Reading an antibody interface on an imine deaminase, one mutant at a time

The target is the bacterial reactive intermediate/imine deaminase.

Target sequence: MKFLRTSSTFPFSAAVIHSGRTMEAVLTGIPPGGNAPVAGGADAEMREIFRQYDELLKQAGVDRTAVVSVRLYLQEVVRDIAKVNQVYREYFDNHPPNRRAYGVDLQTGMLVEAAIVAELP

Starting antibody, VH and VL, each numbered sequentially from its first residue: VH: QVQLVQSGAEVKKPGASVKVSCKASGYSESLFQISWVRQAPGQGIEWMGWINPDLGKTNYAQKVQGRVTMTTDRSTSTAYMDLRSLRSDDTAVYYCARFLWELDWDGTVIQVVDVWGQGTTVTVSS VL: DVVMTQSPLSLPVTLGQPASISCRSSQSLSQNDGSTSLNWFQQRPGQSPRRLIYKVSNRDSGVPDRFSGSGSGTDFTLKISRVEAEDVGFYYCMQKIQGRSTFGGGTKVEIK

Modelled complex:
């Protein structure tokens, strides 16, 4: 893997060049088998997304340090970004991937959706 | 700056389909979420739906549900709107648009973007 | 779906004077998170639409401060404090409740 334009100020790289196998995941705060996002707001939805993602990482035989990029889409990005960042910081700790956060319209009832890319050995 | 460039005008017969393209210029990952609207002659604006290729999701207006398919091509940064079983009341100017808030890590607003394509006139006549 | 009703349909104004456009929804636009997703768009003659106001009262980037939005529940207003020649065109309100959008029928602003 090759990291390009790694910031000395921010916990991100501008780009990650990778080869071999990748795992691309798209997740919502709707638990498996459920029909609505977990209650409690955007931070609760982000926690459920990461709970589901940990299960995918286990099945893939890697841990969170395999994650190379995250795109977060928030229904109310200005209102919710601080709460979501708190959960995000707890999850990735000192191995932050490339990340961007965006405000867009989501499906009814959703506050957070995530597209996550990891590199597999 | 991101620009959205749409395909040229189309003339179709009732029962045909039309596929309008919307190419983003600027960054290779630049589609994000693309909304589609239309405006019939002398009428207001009607929302048709949106597509987010990163999430693999679409959301269609009820009035066109079942007749519309929205897709993207990541390699060309192009979104498509395919409207089938055309009727004369589908005659309109079709717009793609991208509405986006981008924040950096600490919540600082990097940009707030309202970008529209130039419009594509679709005429459905016998 | 939510029906959006604008008034007036045509609004002739004198340059430098205020203008006011009303928009009414068929149901409350207040959402469970306390937000109200009511937007205003401008369409100048021969141009694509442009967003002016999002979430009732927030001006989009590059929108002059003579434009302001207000309202709650079912009743919303776009105001232009001093109409300029470049403000001629159509104005639309739009709601996004339940992940679906509907536009008002539009208001034509013209100089008399």

Every structure and every binding outcome below was computed by structure prediction, and none was measured in a laboratory.

The first mutant carried two mutations, VH Phe32 to Ile in CDR-H1 and VL Ser35 to Val in CDR-L1. It was predicted to boost binding and became the new template. Both Phe32 and its replacement Ile32 packed against the target's Tyr102. On the light chain, Ser35 had made only slight contact with the target's Glu76, while Val35 rested firmly against it. Ile probably suited Tyr102 because it is still greasy, though smaller than Phe. The mutations came together, so neither can be given the credit.

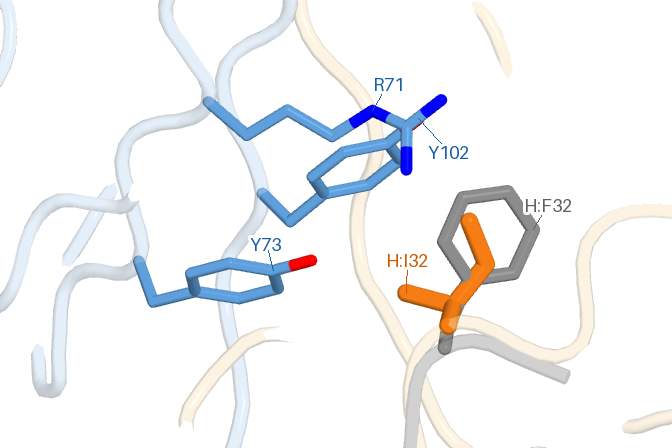
VH Phe32 to Ile near the target's Arg71, Tyr73 and Tyr102, with the old side chain in gray, the new one in orange and the target's residues in blue. Only one of the repeated predictions is pictured each time, with dashes for its possible hydrogen bonds; the description keeps to bonds found in a majority of the models.

The next mutant combined VH Asn52 to Phe, in CDR-H2, with VH Leu103 to Tyr, in CDR-H3. It ranked far lower than the template in predicted binding, so the template stayed. Phe52 kept the contact with the target's Tyr73 and added Val104. Tyr103 still touched Val77 and kept its backbone hydrogen bonding with Ala101, but it lost the contact with Ile81 that Leu103 had made. One plausible reason is size: the larger, more polar Tyr may fit poorly where Leu had sat. The data do not show which mutation did the harm.

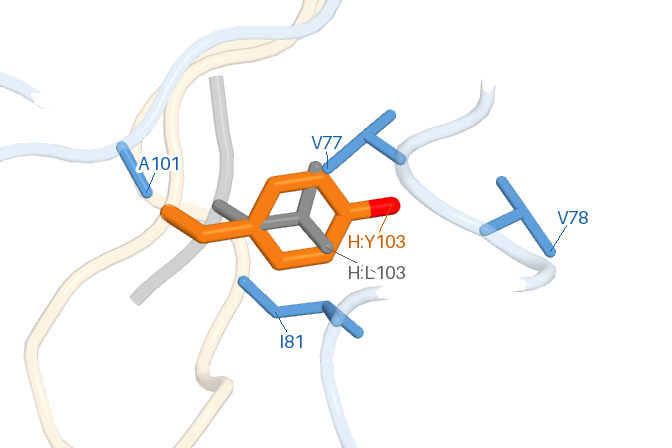
VH Leu103 to Tyr beside the target's Val77, Val78, Ile81 and Ala101.

In the third mutant, VH Asp104 became Met in CDR-H3 and VL Gly99 became His in CDR-L3. Its predicted binding was about level with the template's, and the template was kept. Asp104 had only grazed the target's Arg99, and Met104 had no steady contact at all. His99 gained a contact with the target's Thr108, where Gly99 had only brushed Asp105 and Leu106. Since Asp104 had contributed little contact, there was probably little to lose by replacing it.

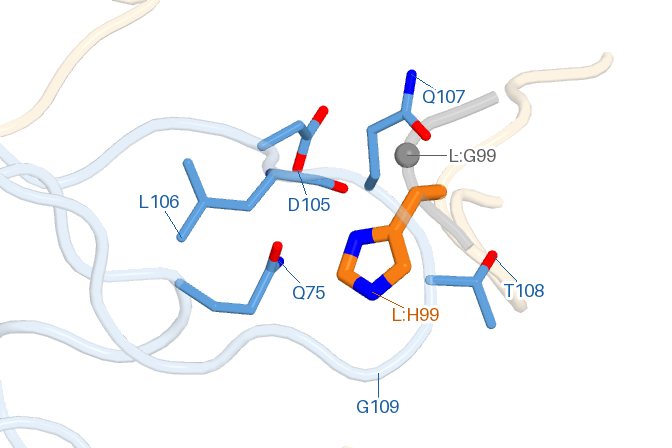
VL Gly99 to His near the target's Gln75, Asp105, Leu106, Gln107, Thr108 and Gly109.

Two tryptophans were replaced next: VH Trp50 to Asn, in CDR-H2, and VH Trp105 to Glu, in CDR-H3. This mutant was predicted to diminish binding, and the template did not change. Trp50 had covered the target's Asp105, Leu106 and Gln107, whereas Asn50 only grazed Asp105. Trp105 had packed on Tyr88 and Arg99, with its backbone hydrogen bonded to Asn85; Glu105 kept just a slight contact with Arg99. At position 50, the small Asn probably could not cover the surface that the broad Trp had covered.

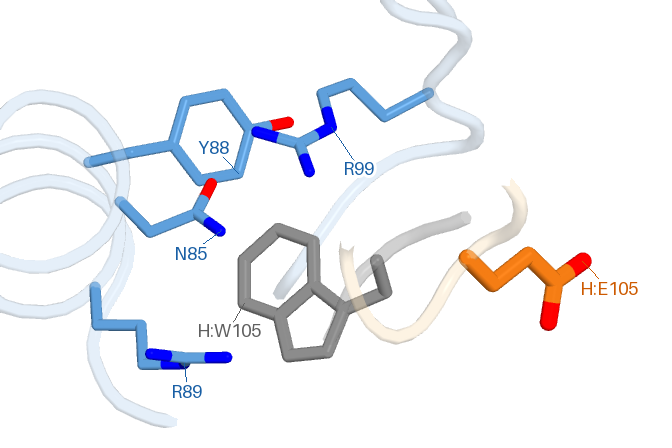
VH Trp105 to Glu near the target's Asn85, Tyr88, Arg89 and Arg99.

Position 105 changed again in the following mutant, this time to Asp, alongside VH Asp54 to Glu in CDR-H2. The pair ranked higher in predicted binding, and both mutations passed into the template. Asp54 had formed a salt bridge with the target's Arg71 and a hydrogen bond with Tyr73. Glu54 kept the hydrogen bond and packed on Arg71, Tyr73 and Ala115, although no salt bridge appeared in this model. Asp105, like Glu105 before it, lost most of what Trp105 had touched. The longer acid at 54 may have offset that loss by reaching more of the target, but the two effects were not separated.

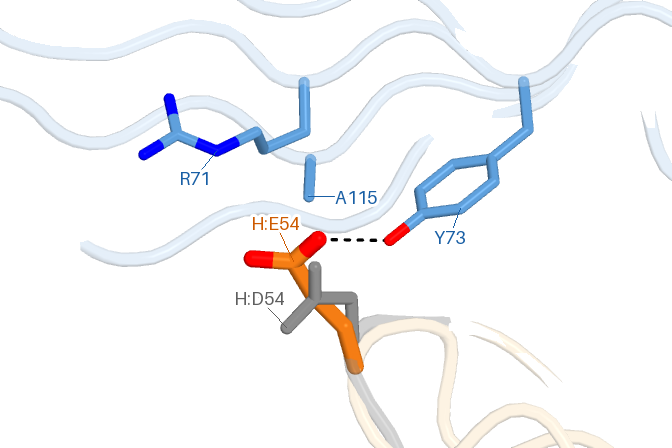
VH Asp54 to Glu near the target's Arg71, Tyr73 and Ala115.

The next mutant paired VH Asn52 to Gly with VL Ser37 to Tyr in CDR-L1. It ranked lower in predicted binding, and the template stood. Tyr37 gained a hydrogen bond with the target's Glu76, which Ser37 had barely reached. Gly52 had only a slight contact with Asp105, in place of Asn52's slight contact with Tyr73. Nearby, VH Leu55 lost Tyr73 and Glu113, and VL Asp33 lost its salt bridge with Arg79. These losses probably outweighed the new hydrogen bond, whichever mutation caused them.

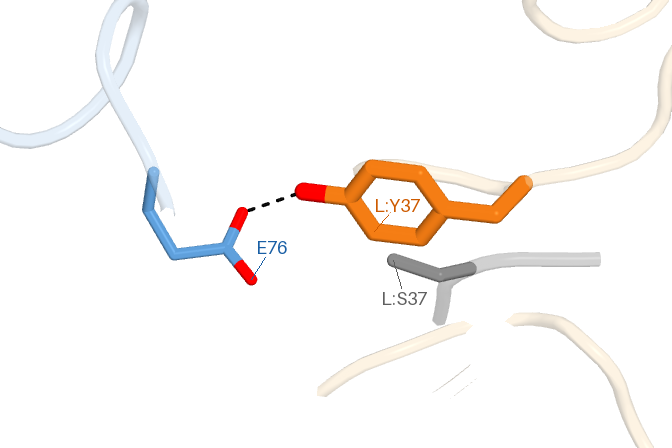
VL Ser37 to Tyr beside the target's Glu76.

Then came VH Asn52 to Leu together with VH Lys57 to Arg, both in CDR-H2. Predicted binding was boosted, and this mutant became the template. Leu52 packed on the target's Tyr73 and Val104, where Asn52 had only grazed Tyr73. Arg57 preserved the salt bridge that Lys57 had made with Glu113. The likeliest reason is that a greasy side chain at 52 suits Tyr73 and Val104 better than a polar one, but the contribution of Arg57 cannot be ruled out.

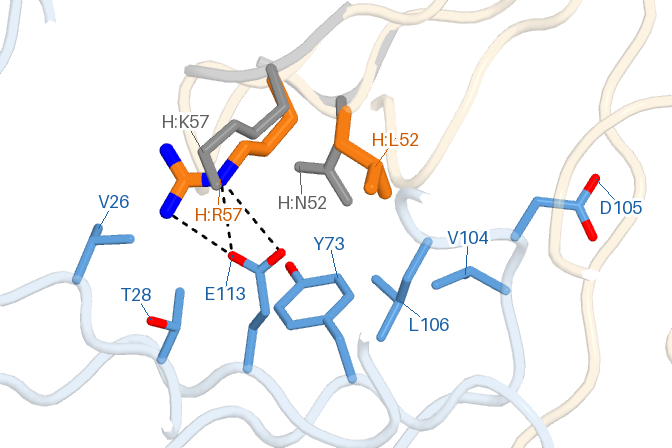
VH Asn52 to Leu and VH Lys57 to Arg near the target's Val26, Thr28, Tyr73, Val104, Asp105, Leu106 and Glu113.

The following mutant joined VH Leu55 to Pro, in CDR-H2, with VL Arg100 to Gly, in CDR-L3. It was predicted to diminish binding, leaving the template as it was. Leu55 had packed on the target's Val26, Tyr73 and Glu113; Pro55 kept the last two but lost Val26. Arg100 had only brushed Thr108, and Gly100 touched nothing steadily. The smaller Pro probably filled the space near Val26 less well, though the light-chain mutation may also have played a part.

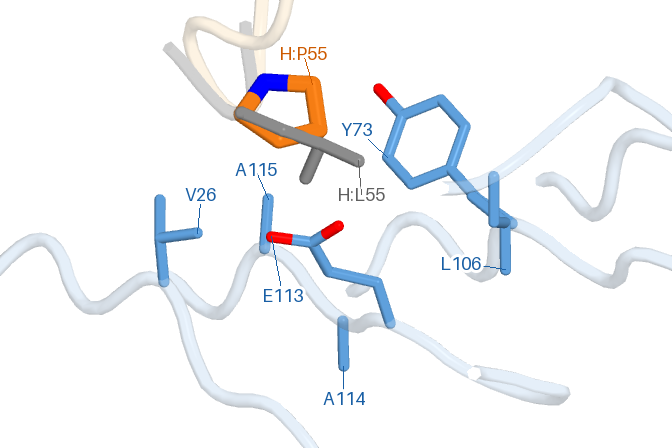
VH Leu55 to Pro near the target's Val26, Tyr73, Leu106, Glu113, Ala114 and Ala115.

Position 55 was also changed in the next mutant, to Gln, along with VH Leu103 to Phe. This one ranked far lower in predicted binding, and the template was retained. Gln55 touched the same three target residues as Leu55. Phe103 exchanged Ile81 for Val77 while keeping Ala101, and elsewhere VH Val109 lost both Val77 and Val78. A polar Gln probably suits greasy Val26 less well than Leu does, but Phe103 may share the blame.

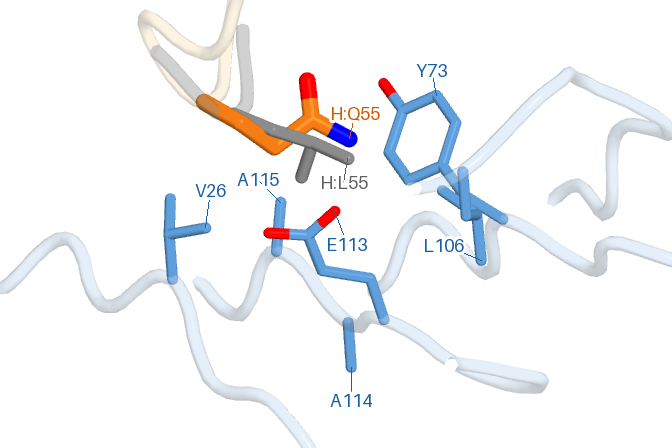
VH Leu55 to Gln near the target's Val26, Tyr73, Leu106, Glu113, Ala114 and Ala115.

Phe at VH 103 appeared again, now with VH Thr58 to Ser in CDR-H2. Predicted binding was diminished, and the template held. Ser58 kept the backbone hydrogen bond to the target's Gln107 that Thr58 had made. Phe103 touched Val77, Ile81 and Ala101, more than Leu103 had, yet VH Glu54 lost its salt bridge with Arg71 and VH Val109 again lost Val77 and Val78. Thr to Ser is a small change, so the bulk of Phe is the likelier problem, though this is not proven.

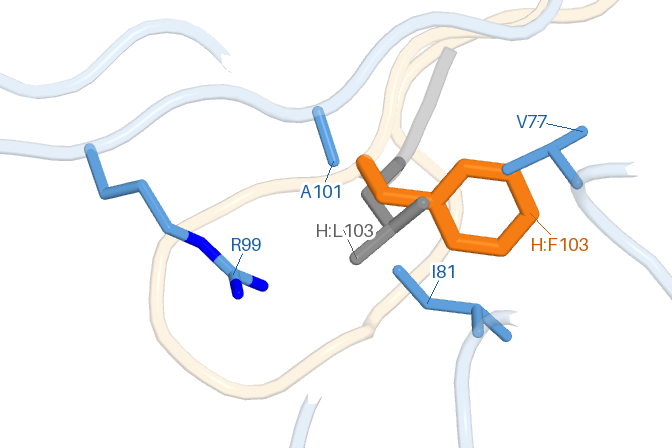
VH Leu103 to Phe near the target's Val77, Ile81, Arg99 and Ala101.

A mutant with VH Leu55 to Tyr and VH Asn59 to Gln, both in CDR-H2, came next. It fell far below the template in predicted binding, and the template stayed in place. Tyr55 kept the target's Val26 and Glu113 but lost Tyr73. Gln59 gave up packing on Gln107 and formed a side-chain hydrogen bond to the backbone of Thr108. Meanwhile VH Leu52 lost Val104, and VH Glu54 lost its hydrogen bond with Tyr73. Tyr is much bulkier than Leu and may have disturbed these neighbors.

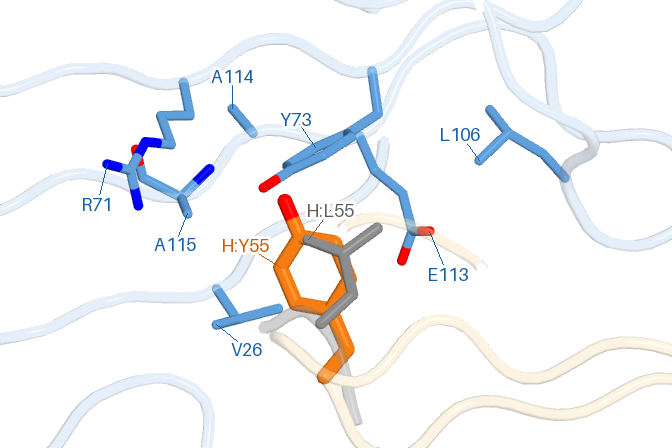
VH Leu55 to Tyr near the target's Val26, Arg71, Tyr73, Leu106, Glu113, Ala114 and Ala115.

Next, VH Asn59 became His and VL Lys96, in CDR-L3, became Pro. Predicted binding dropped far below the template's, and the template was unchanged. Lys96 had formed a salt bridge with the target's Asp105, but Pro96 only grazed that residue. His59 had no steady contact, whereas Asn59 had packed on Gln107. The loss of a positive charge opposite Asp105 is a sensible explanation, with the loss at 59 as a possible second cause.

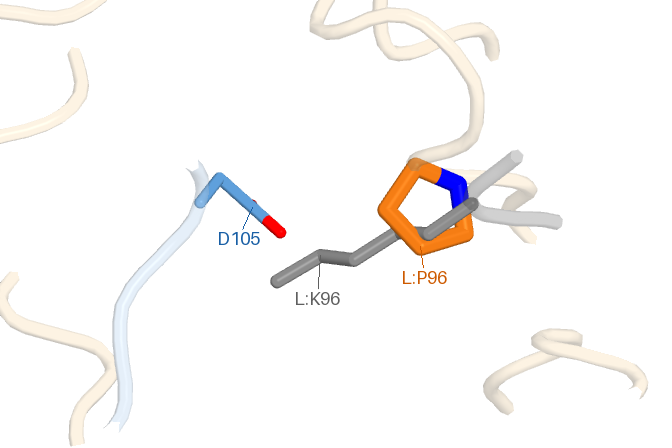
VL Lys96 to Pro beside the target's Asp105.

Another mutant carried VH Trp50 to Lys and VH Leu55 to Glu. It ranked far lower in predicted binding, and the template did not move. Lys50 formed a salt bridge with the target's Asp105 but lost Leu106 and Gln107. Glu55 still touched Val26 but now sat close to Glu113, which has the same charge. VH Leu52 also lost Tyr73 and Val104. Repulsion between Glu55 and Glu113 probably hurt, although losing Trp50 may have hurt too.

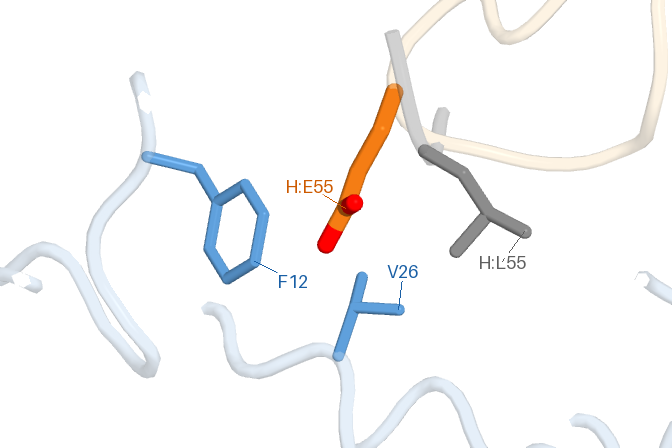
VH Leu55 to Glu near the target's Phe12 and Val26, with the old binder laid onto the new pose.

VH Leu103 to Asn was then combined with VL Gly99 to Trp. The mutant was predicted to diminish binding, so the template remained. Asn103 kept the target's Ile81 and Ala101 and even added a hydrogen bond with Arg99. Trp99 packed on Thr108, but neighboring VL Gln98 lost its backbone hydrogen bond to that residue. Polar Asn is probably a weaker match than Leu for greasy Ile81 and Ala101, but Trp99 remains a possible cause.

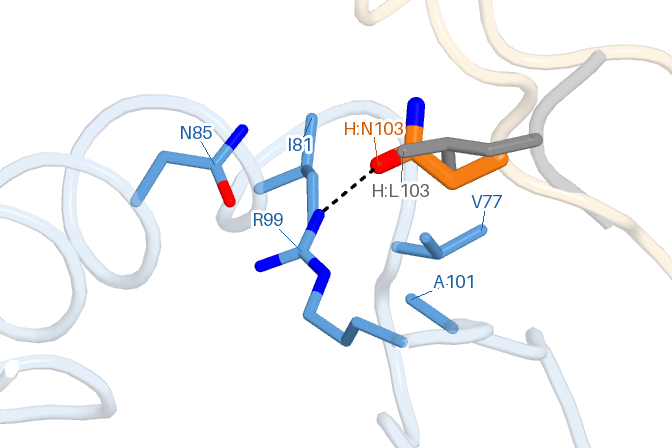
VH Leu103 to Asn near the target's Val77, Ile81, Asn85, Arg99 and Ala101.

The next pair was VH Ile32 to Pro and VH Leu55 to Met. This mutant ranked far lower in predicted binding, and the template was kept. Pro32 still packed on the target's Tyr102. Met55 held all three of Leu55's contacts and added Ala114 and Ala115. The contacts do not explain so large a drop, nor do they show which mutation was responsible.

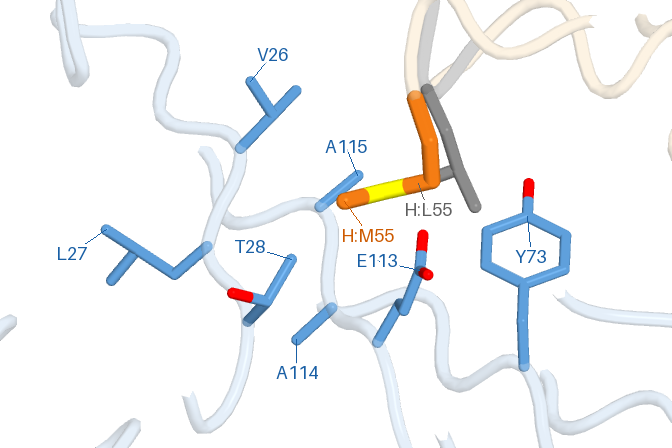
VH Leu55 to Met near the target's Val26, Leu27, Thr28, Tyr73, Glu113, Ala114 and Ala115.

Another mutant carried VH Leu52 to Ile and VH Leu103 to Met. Predicted binding was essentially unchanged, and the template stayed. Ile52 kept the target's Tyr73 but lost Val104. Met103 kept Ile81 and the backbone hydrogen bonding with Ala101, though it no longer packed on Ala101. All four side chains are greasy and similar in size, which probably explains why so little changed.

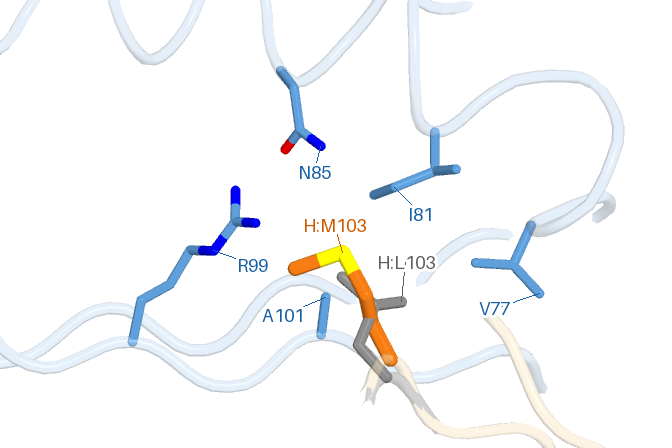
VH Leu103 to Met near the target's Val77, Ile81, Asn85, Arg99 and Ala101.

The overall best was therefore the mutant that introduced VH Leu52 and Arg57, which also carried VH Ile32, Glu54 and Asp105 and VL Val35. It ranked far higher than the starting antibody in predicted binding.

Final design, VH and VL: VH: QVQLVQSGAEVKKPGASVKVSCKASGYSESLIQISWVRQAPGQGIEWMGWILPELGRTNYAQKVQGRVTMTTDRSTSTAYMDLRSLRSDDTAVYYCARFLWELDDDGTVIQVVDVWGQGTTVTVSS VL: DVVMTQSPLSLPVTLGQPASISCRSSQSLSQNDGVTSLNWFQQRPGQSPRRLIYKVSNRDSGVPDRFSGSGSGTDFTLKISRVEAEDVGFYYCMQKIQGRSTFGGGTKVEIK

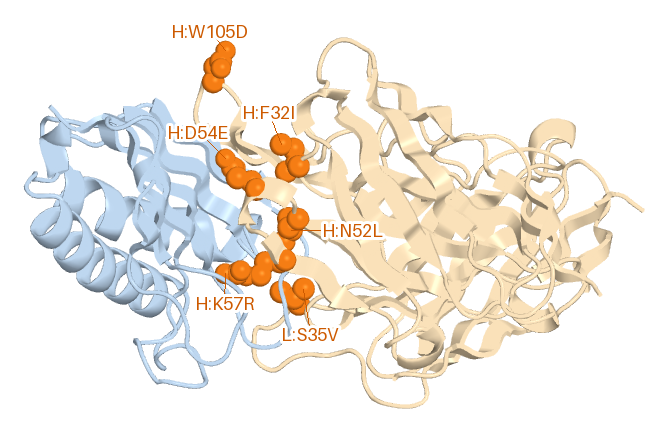
The whole final complex, with the target in pale blue, the binder in pale orange and the side chains that differ from the start as orange spheres.

What does this target want from a binder? The predictions favor a greasy, medium-sized side chain at three VH positions. Leu55 faced Val26, Tyr73 and Glu113, and all five replacements (Pro, Gln, Tyr, Glu and Met) came in lower-ranked mutants, though always with a second mutation. Leu103 faced Ile81 and Ala101; Met looked equivalent there, while Tyr, Phe and Asn came in mutants that ranked lower. Leu52 faced Tyr73 and Val104, with Ile about as good; Gly and Phe did worse in their pairings.

A broad aromatic at VH 50 is favored over the loop of Asp105, Leu106 and Gln107, since both Asn and Lys came with losses. Charges should be matched: an acid at VH 54 for Arg71, a base at VH 57 for Glu113 and Lys at VL 96 for Asp105. VH 105 looked more forgiving, because Asp replaced Trp there in a mutant that ranked higher. The predictions advise against an acid near Glu113, a bulky ring at VH 103 and the loss of the positive charge at VL 96. Because the mutations were made in pairs, each of these lessons would be firmer if tested singly.